The target is a rhodanese-like domain-containing protein from the Bacteroidota/Chlorobiota group: MKIDNIDPHRFKALLETGEYELIDVRTKQEYDKARLDDCLLIDAYDSEFQENINKLDKEKKFLIYCRSGSRSMMTLQLMQMCGFKEAYDLKGGILSWSRQGFEVKK

The starting binder is a nanobody of 114 residues: DVQLQESGGGLVQAGGSLRLSCAASGSLSKFYKVGWWRQAPGKEREFVARISNSGSIKLADSVKGRFTISIDSAENTLALQMNRLKPEDTAVYYCFASGIPSYWGQGTQVTVSS

Here is the predicted structure of the unmutated complex.
């Protein structure tokens, strides 16, 4: 039960281990325009959002992000209630990531 | 539902090679990444290698230069070529397809004797 809101440098370090599943909880339009890396896209506004989160393998470790951190924080709370083992969200979202000068795809 | 089935495991002497294969009952191209994980006795499952839907490859540091991951689109199979095997590579190897939902194979045993 490791759940936390982490800064971009810590998030980047974990992503680079290869041990985490990356989830973008933004819209498809946001994803297509720019994203952190190849990842699962689970739109937080989708009517099936909670069902899609529950289809994830809870034995895996997760990194979650959105635009500014709001949708991903909600996702962490849902995952905590659903018995996930380990998950972190990106403090400040892709906006904060970009301000650090880290690369995005597309 | 997609089923993943590994094959190609076995017993091999250190320095030898094995090629693992993962057959999928549905198209592998629908997953954002596919790859291999392994679990040695008494240890947690650990990342080995993956290919993303953009073709990006990542390998664990412990296997770089020795293992190669590939997809055969015509056969709809994921492969792991393992060369210069070491006793520490001994593990059950699992195929993994990341999506919604994600799928694991049942695993194939690789045993490397010294």
């Amino acid at each position: 039960m490791k759940i936390d809101n982490i800064d971009p440098h810590r998030f980047k370090a974990l992503l680079e281990t290869g041990e985490y599943e990356l989830i973008d909880v933004r819209t498809k339009q946001e994803y297509d325009k720019a994203r952190l890396d190849d990842c699962l896209l689970i739109d937080a506004y989708d009517s099936e959002f909670q069902e899609n989160i529950n289809k994830l393998d809870k034995e895996k470790k997760f990194l979650i992000y959105c635009r500014s951190g709001s949708r991903s924080m909600m996702t962490l709370q849902l995952m905590q209630m659903c018995g996930f083992k380990e998950a972190y969200d990106l403090k400040g979202g892709i906006l904060s990531w970009s301000r650090q000068g880290f690369e995005v795809k597309k | 539902d997609v089923q993943l089935q590994e094959s190609g495991g076995g017993l091999v002497q250190a320095g030898g090679s094995l090629r693992l294969s993962c057959a999928a009952s549905g198209s592998l191209s629908k997953f954002y990444k596919v790859g291999w994980w392994r679990q040695a006795p008494g240890k947690e499952r650990e990342f080995v290698a993956r290919i993303s839907n953009s073709g990006s490859i990542k390998l664990a540091d412990s296997v770089k230069g020795r293992f190669t991951i590939s997809i055969d689109s015509a056969e709809n199979t994921l492969a792991l070529q393992m060369n210069r095997l070491k006793p520490e590579d001994t593990a059950v190897y699992y195929c993994f397809a990341s999506g919604i939902p994600s799928y694991w194979g049942q695993g194939t045993q690789v045993t490397v004797s010294s």

The site combines an acidic patch (target E21, D37 and D38) with a hydrophobic stretch (L40, I42 and L56) and the lysines K55 and K60. At the start, binder Y32 and K33 in the CDR1 loop engage target E21, while S52 and S54 in CDR2 hydrogen bond to target D38. In CDR3, S98 also reaches target E21, and I100 rests against target I42, N52 and K55. Numbering runs sequentially along each chain and follows no antibody scheme.

All structures and binding effects here are computed, with none measured in the lab. Each variant edits the baseline, meaning the best binder so far, and its edits carry forward only if it improves on that baseline.

What is the net effect on binding of changing G to T at position 99?

Result: A large predicted loss. Binder G99, in CDR3, only grazes target L40 and L56, yet with threonine there the nanobody cannot be placed reliably on the target. The loop may need glycine's small size or its backbone freedom.

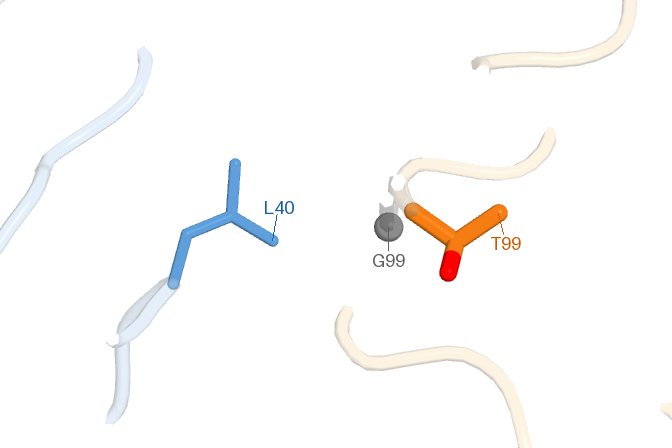
G to T at position 99 near target L40, with the old residue in gray, the new in orange and the target in blue. Dashes in these pictures mark polar contacts in a single prediction; the discussion ignores those that don't recur across predictions.

Is a variant with R to G at position 50 worth pursuing?

Result: Yes, it is predicted to bind better, and it becomes the baseline. The CDR2 arginine only brushes target D37, and glycine makes no lasting contact. Binder I100 also loses its packing against target N52, so the contacts do not explain the gain.

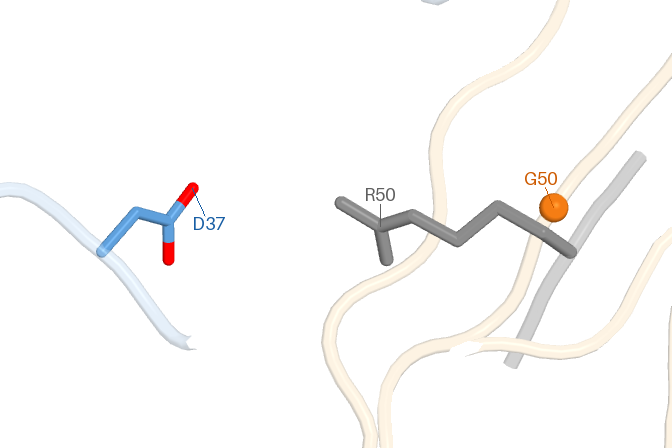
R to G at position 50, beside target D37.

Is S to E at position 52 tolerated without loss of affinity?

Result: No, predicted affinity falls steeply. Binder S52 hydrogen bonds to target D38 and packs against it, while the glutamate variant has no dependable bound structure. A longer, negatively charged side chain is probably a poor neighbor for that aspartate.

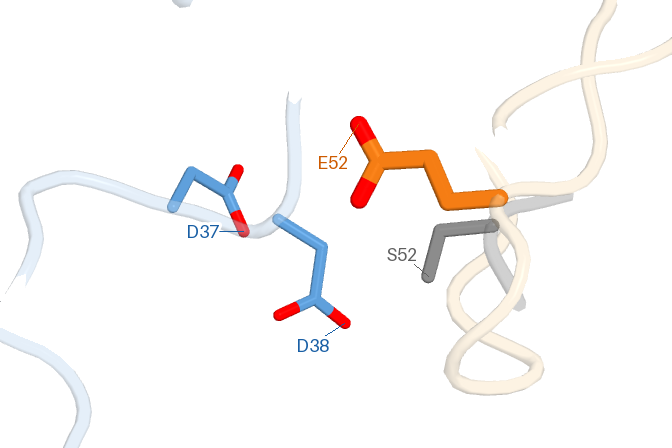
S to E at position 52, with target D37 and D38.

What happens to binding with G to R at position 50 plus G to S at position 99?

Result: A large net loss is predicted. The restored arginine forms a salt bridge with target D37, and serine, like glycine, only skims target L40. Binder K58 gains a hydrogen bond to the backbone of target E16, but binder Y32 stops packing against target D38. Undoing the earlier gain probably accounts for part of the loss, and a new salt bridge is evidently no guarantee of improvement.

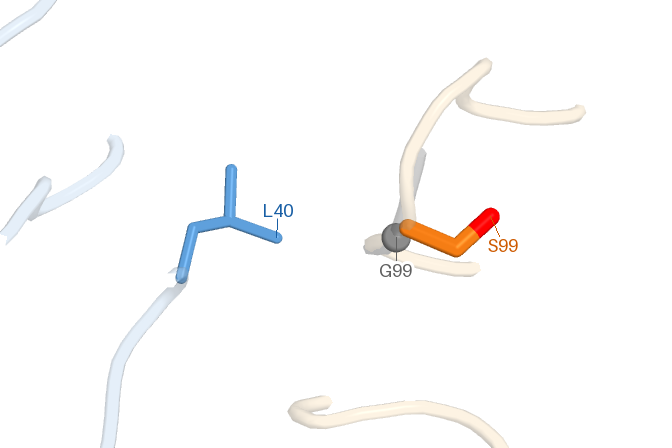
G to S at position 99, next to target L40.

Is Y to W at position 32 a promising route to tighter binding?

Result: No, modelled binding is far worse. The CDR1 tyrosine hydrogen bonds to target E21 and lies against D38, C39 and L40, whereas tryptophan keeps only the C39 and L40 contacts. Binder S52 also loses its bond to target D38, and binder I100 leaves target L40. The bigger ring appears unable to stand in for tyrosine and its hydroxyl.

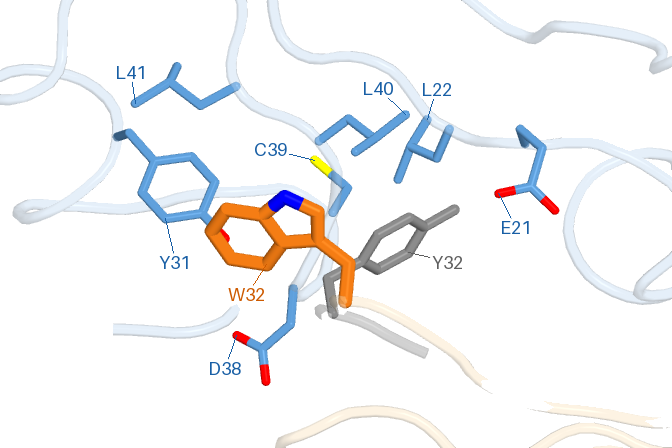
Y to W at position 32, among target residues including E21, D38, C39 and L40.

Can the binder take S to K at position 54 and keep its affinity?

Result: No, computed affinity drops. In the baseline, this CDR2 serine hydrogen bonds to target D38 and K105. Lysine rests against D38 without either bond and brings its positive charge close to target R35. That repulsion and the missing bonds likely outweigh binder I100 regaining contact with target N52.

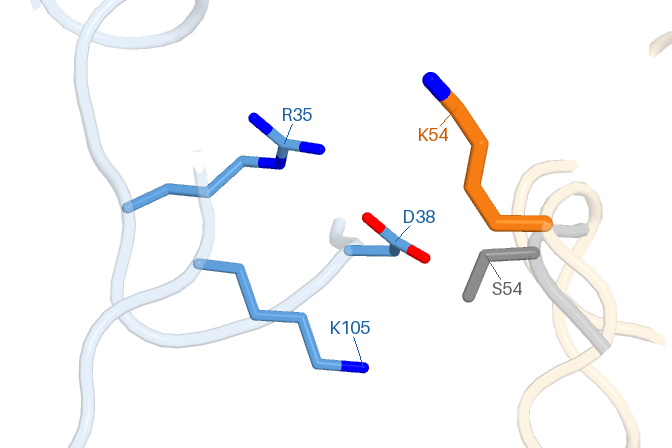
S to K at position 54, with target R35, D38 and K105.

What is the net effect of pairing G to S at position 99 with I to L at position 100?

Result: A loss in predicted binding. Leucine keeps isoleucine's contacts with target L40, I42 and K55 and adds N52 and L56, while position 99 stays at the fringe of target L40. Away from CDR3, binder K58 gains packing against target E16 and G18, but binder W37 leaves target E19 and binder S52 loses its bond to target D38. Neither edit can be blamed alone.

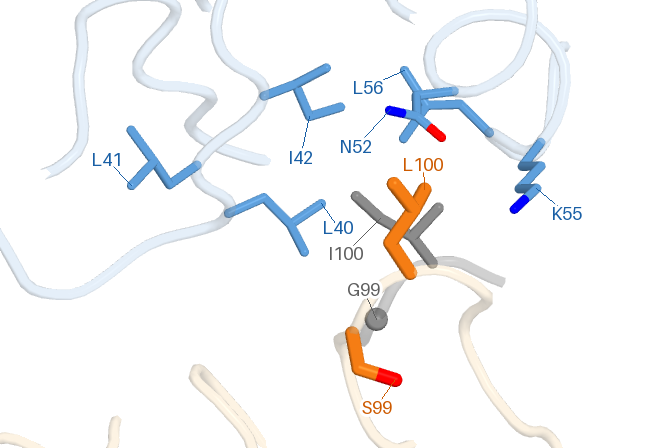
I to L at position 100 and G to S at position 99, with target L40, I42, N52, K55 and L56.

Is it worth pursuing S to H at position 52 together with I to F at position 100?

Result: No, this variant is expected to bind far worse. Rings replace both the serine that bonds to target D38 and the isoleucine that sits against target L40, I42 and K55. No trustworthy complex emerges, so crowding at either position is plausible but unproven.

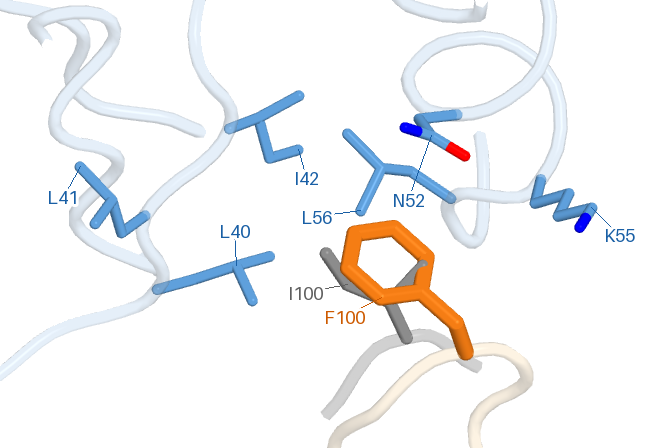
I to F at position 100, with target residues including L40, I42 and K55.

Does affinity survive F to N at position 96 combined with I to L at position 100?

Result: Yes, and predicted affinity even improves greatly, so both edits join G50 in the baseline. Where phenylalanine packs against target K60, asparagine hydrogen bonds to it, and binder S98 gains a bond to the same lysine. Leucine gives up target L40, keeps I42 and K55, and adds N52 and L56. A polar partner may suit the lysine's charged tip and leucine's shape may suit its patch, but the two CDR3 edits cannot be credited separately.

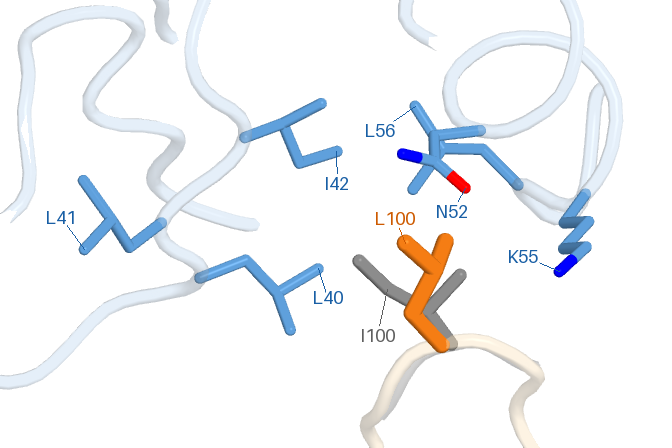
I to L at position 100, with target L40, I42, N52, K55 and L56.

How does binding respond to S to T at position 56?

Result: Essentially no net effect is predicted, and the baseline keeps serine. This CDR2 residue has only glancing contact with target D38, and threonine adds an equally faint touch on K105. The position seems peripheral enough to accept an extra methyl group.

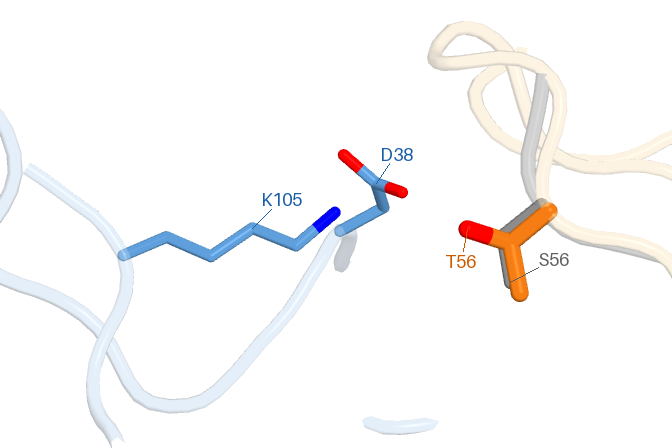
S to T at position 56, near target D38 and K105.

Is a variant carrying Y to H at position 32 and K to L at position 58 worth taking further?

Result: No, it binds worse in the prediction. Histidine stays against target C39 and L40 but lacks tyrosine's bond to E21 and its packing against D38. In CDR2, binder K58 has a salt bridge to target D37 and packs against E16 and G18, whereas leucine only skims target residues 15 to 18. Each edit removes a polar anchor, so either could contribute.

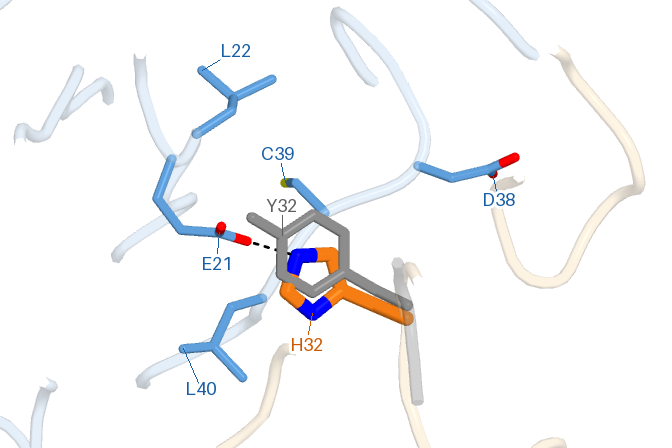
Y to H at position 32, with target E21, D38, C39 and L40.

Is S to D at position 98 tolerated with affinity intact?

Result: No, much of the predicted affinity is lost. The CDR3 serine hydrogen bonds to both target E21 and K60, as a hydroxyl can by donating and accepting. Aspartate makes a salt bridge with K60 but puts a negative charge beside E21, which probably costs more than the bridge returns. Binder Y32 and S52 also lose their hold on target D38.

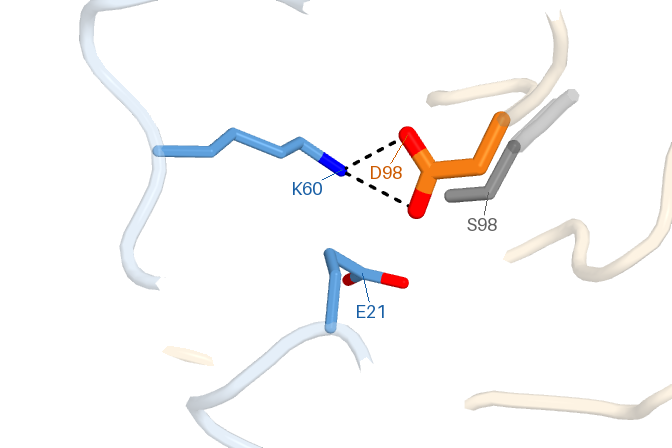
S to D at position 98, with target E21 and K60.

What does Y to F at position 32 do to binding overall?

Result: It causes a large computed loss. Removing just the hydroxyl leaves the ring against target C39 and L40, without the E21 bond or the D38 contact. Binder S52 also lets go of target D38, and binder K58 loses its salt bridge to target D37. The hydroxyl may therefore help seat CDR2 as well as CDR1.

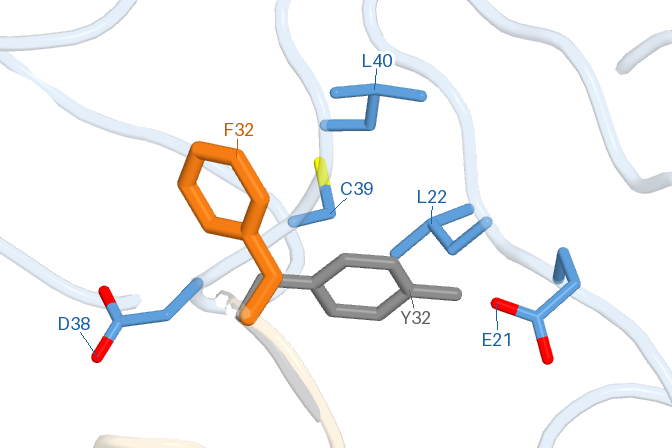
Y to F at position 32, alongside target E21, D38, C39 and L40.

Are N to D at position 53 and L to V at position 100 worth pursuing as a pair?

Result: No, predicted binding is far weaker. In CDR2, a neutral residue that hardly reaches target D38 becomes a like charge next to it. In CDR3, the shorter valine trades target L56 for L40, and binder S98 loses its bond to target E21. Repulsion and reduced reach are both plausible causes.

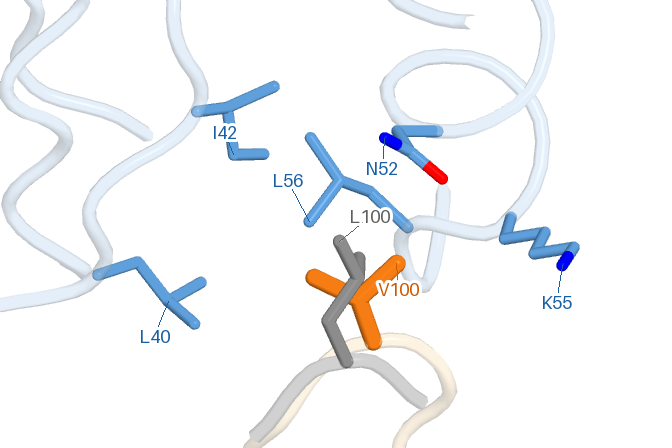
L to V at position 100, with target L40, I42, N52, K55 and L56.

Can G to V at position 99 be made at no cost to affinity?

Result: No, modelled affinity drops sharply. Valine makes no stable target contact in place of glycine's light touch on target L40. Some contacts appear elsewhere, including a bond from binder S102 to target D57, but binder Y32 and S52 lose their bonds to target E21 and D38, respectively. As with threonine, a branched side chain may distort the loop.

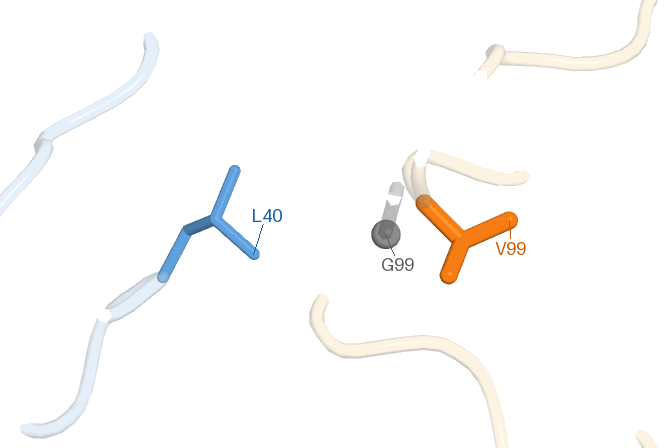
G to V at position 99, near target L40.

What is the net effect of K to N at position 33 along with N to F at position 96?

Result: A large loss of binding is predicted. The edits remove the lysine that forms a salt bridge with target E21 and the asparagine that bonds to target K60. The variant has no convincing bound arrangement, and the cost of each edit remains unknown.

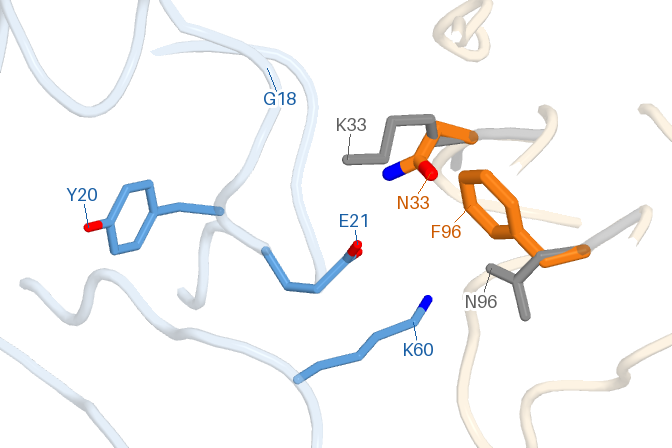
K to N at position 33 and N to F at position 96, laid onto the baseline's pose with target G18, Y20, E21 and K60.

Does Y to L at position 32 merit a follow-up?

Result: No, it is expected to bind far worse. Leucine has neither the hydroxyl that bonds to target E21 nor the flat ring that covers D38, C39 and L40, and the binder's placement becomes uncertain. Hydrophobicity alone seems insufficient here.

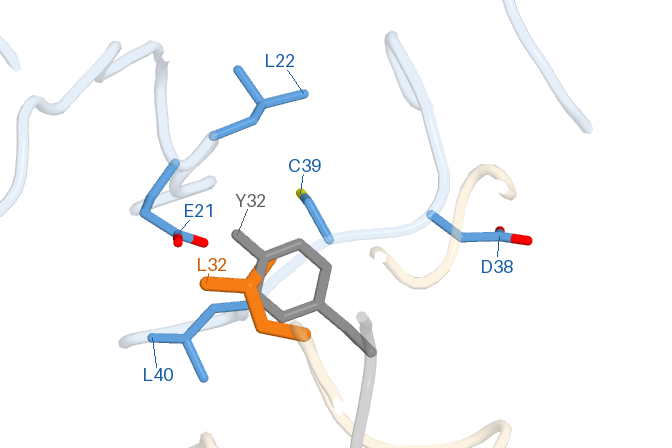
Y to L at position 32, with target E21, D38, C39 and L40.

Does the binder tolerate L to Y at position 100 plus P to L at position 101?

Result: No, the predicted loss of affinity is large. Tyrosine picks up target L40 but misses L56, while position 101 only grazes target K55 either way. Binder S98 and framework residue W104 lose their bonds to target E21 and D57, respectively. Extra bulk, the loss of proline's rigidity, or both may shift CDR3.

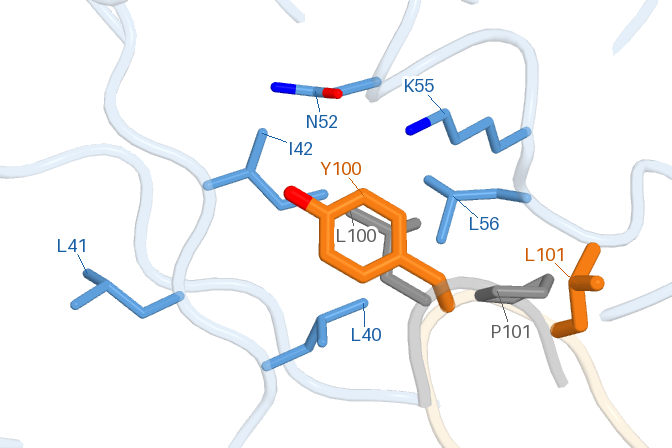
L to Y at position 100 and P to L at position 101, with target L40, I42, N52, K55 and L56.

The best design overall carries R to G at position 50, F to N at position 96 and I to L at position 100. It is predicted to bind far better than the start, with a confidently modelled interface.

Its sequence is: DVQLQESGGGLVQAGGSLRLSCAASGSLSKFYKVGWWRQAPGKEREFVAGISNSGSIKLADSVKGRFTISIDSAENTLALQMNRLKPEDTAVYYCNASGLPSYWGQGTQVTVSS

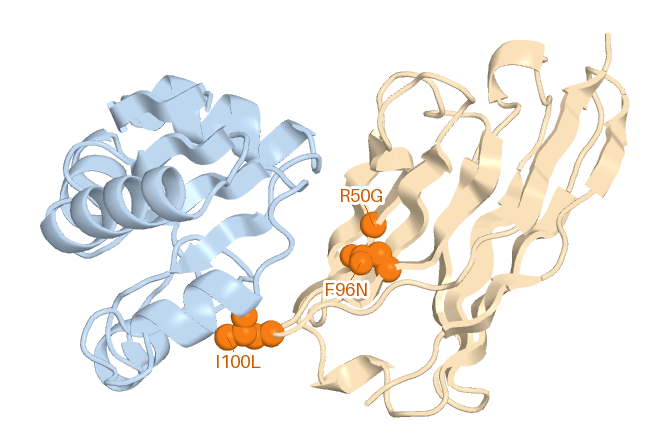
The whole final complex, with the target in pale blue, the binder in pale orange and the side chains that differ from the start as orange spheres.

The predictions favor a binder that meets this target's charges with well-placed polar groups. Target E21 takes a salt bridge from binder K33 and hydrogen bonds from Y32 and S98. Tyrosine at 32 appears to need both ring and hydroxyl. Target D38 prefers small serines at binder positions 52 and 54, and target D37 pairs with binder K58. Target K60 is held by binder N96, S98 and W104. The favored CDR3 combines that asparagine with leucine at 100, which lies against target I42, N52, K55 and L56. Glycine is preferred at binder positions 50 and 99, despite making little contact.

The predictions argue against replacing binder Y32, adding a side chain at position 99, and placing acids beside target E21 or D38 or a lysine near target R35. Aromatic rings and valine at binder position 100 also fare poorly, though they appear only alongside other edits. Above all, the predictions favor keeping the hydrogen bonds to target E21 and D38 over adding contacts elsewhere.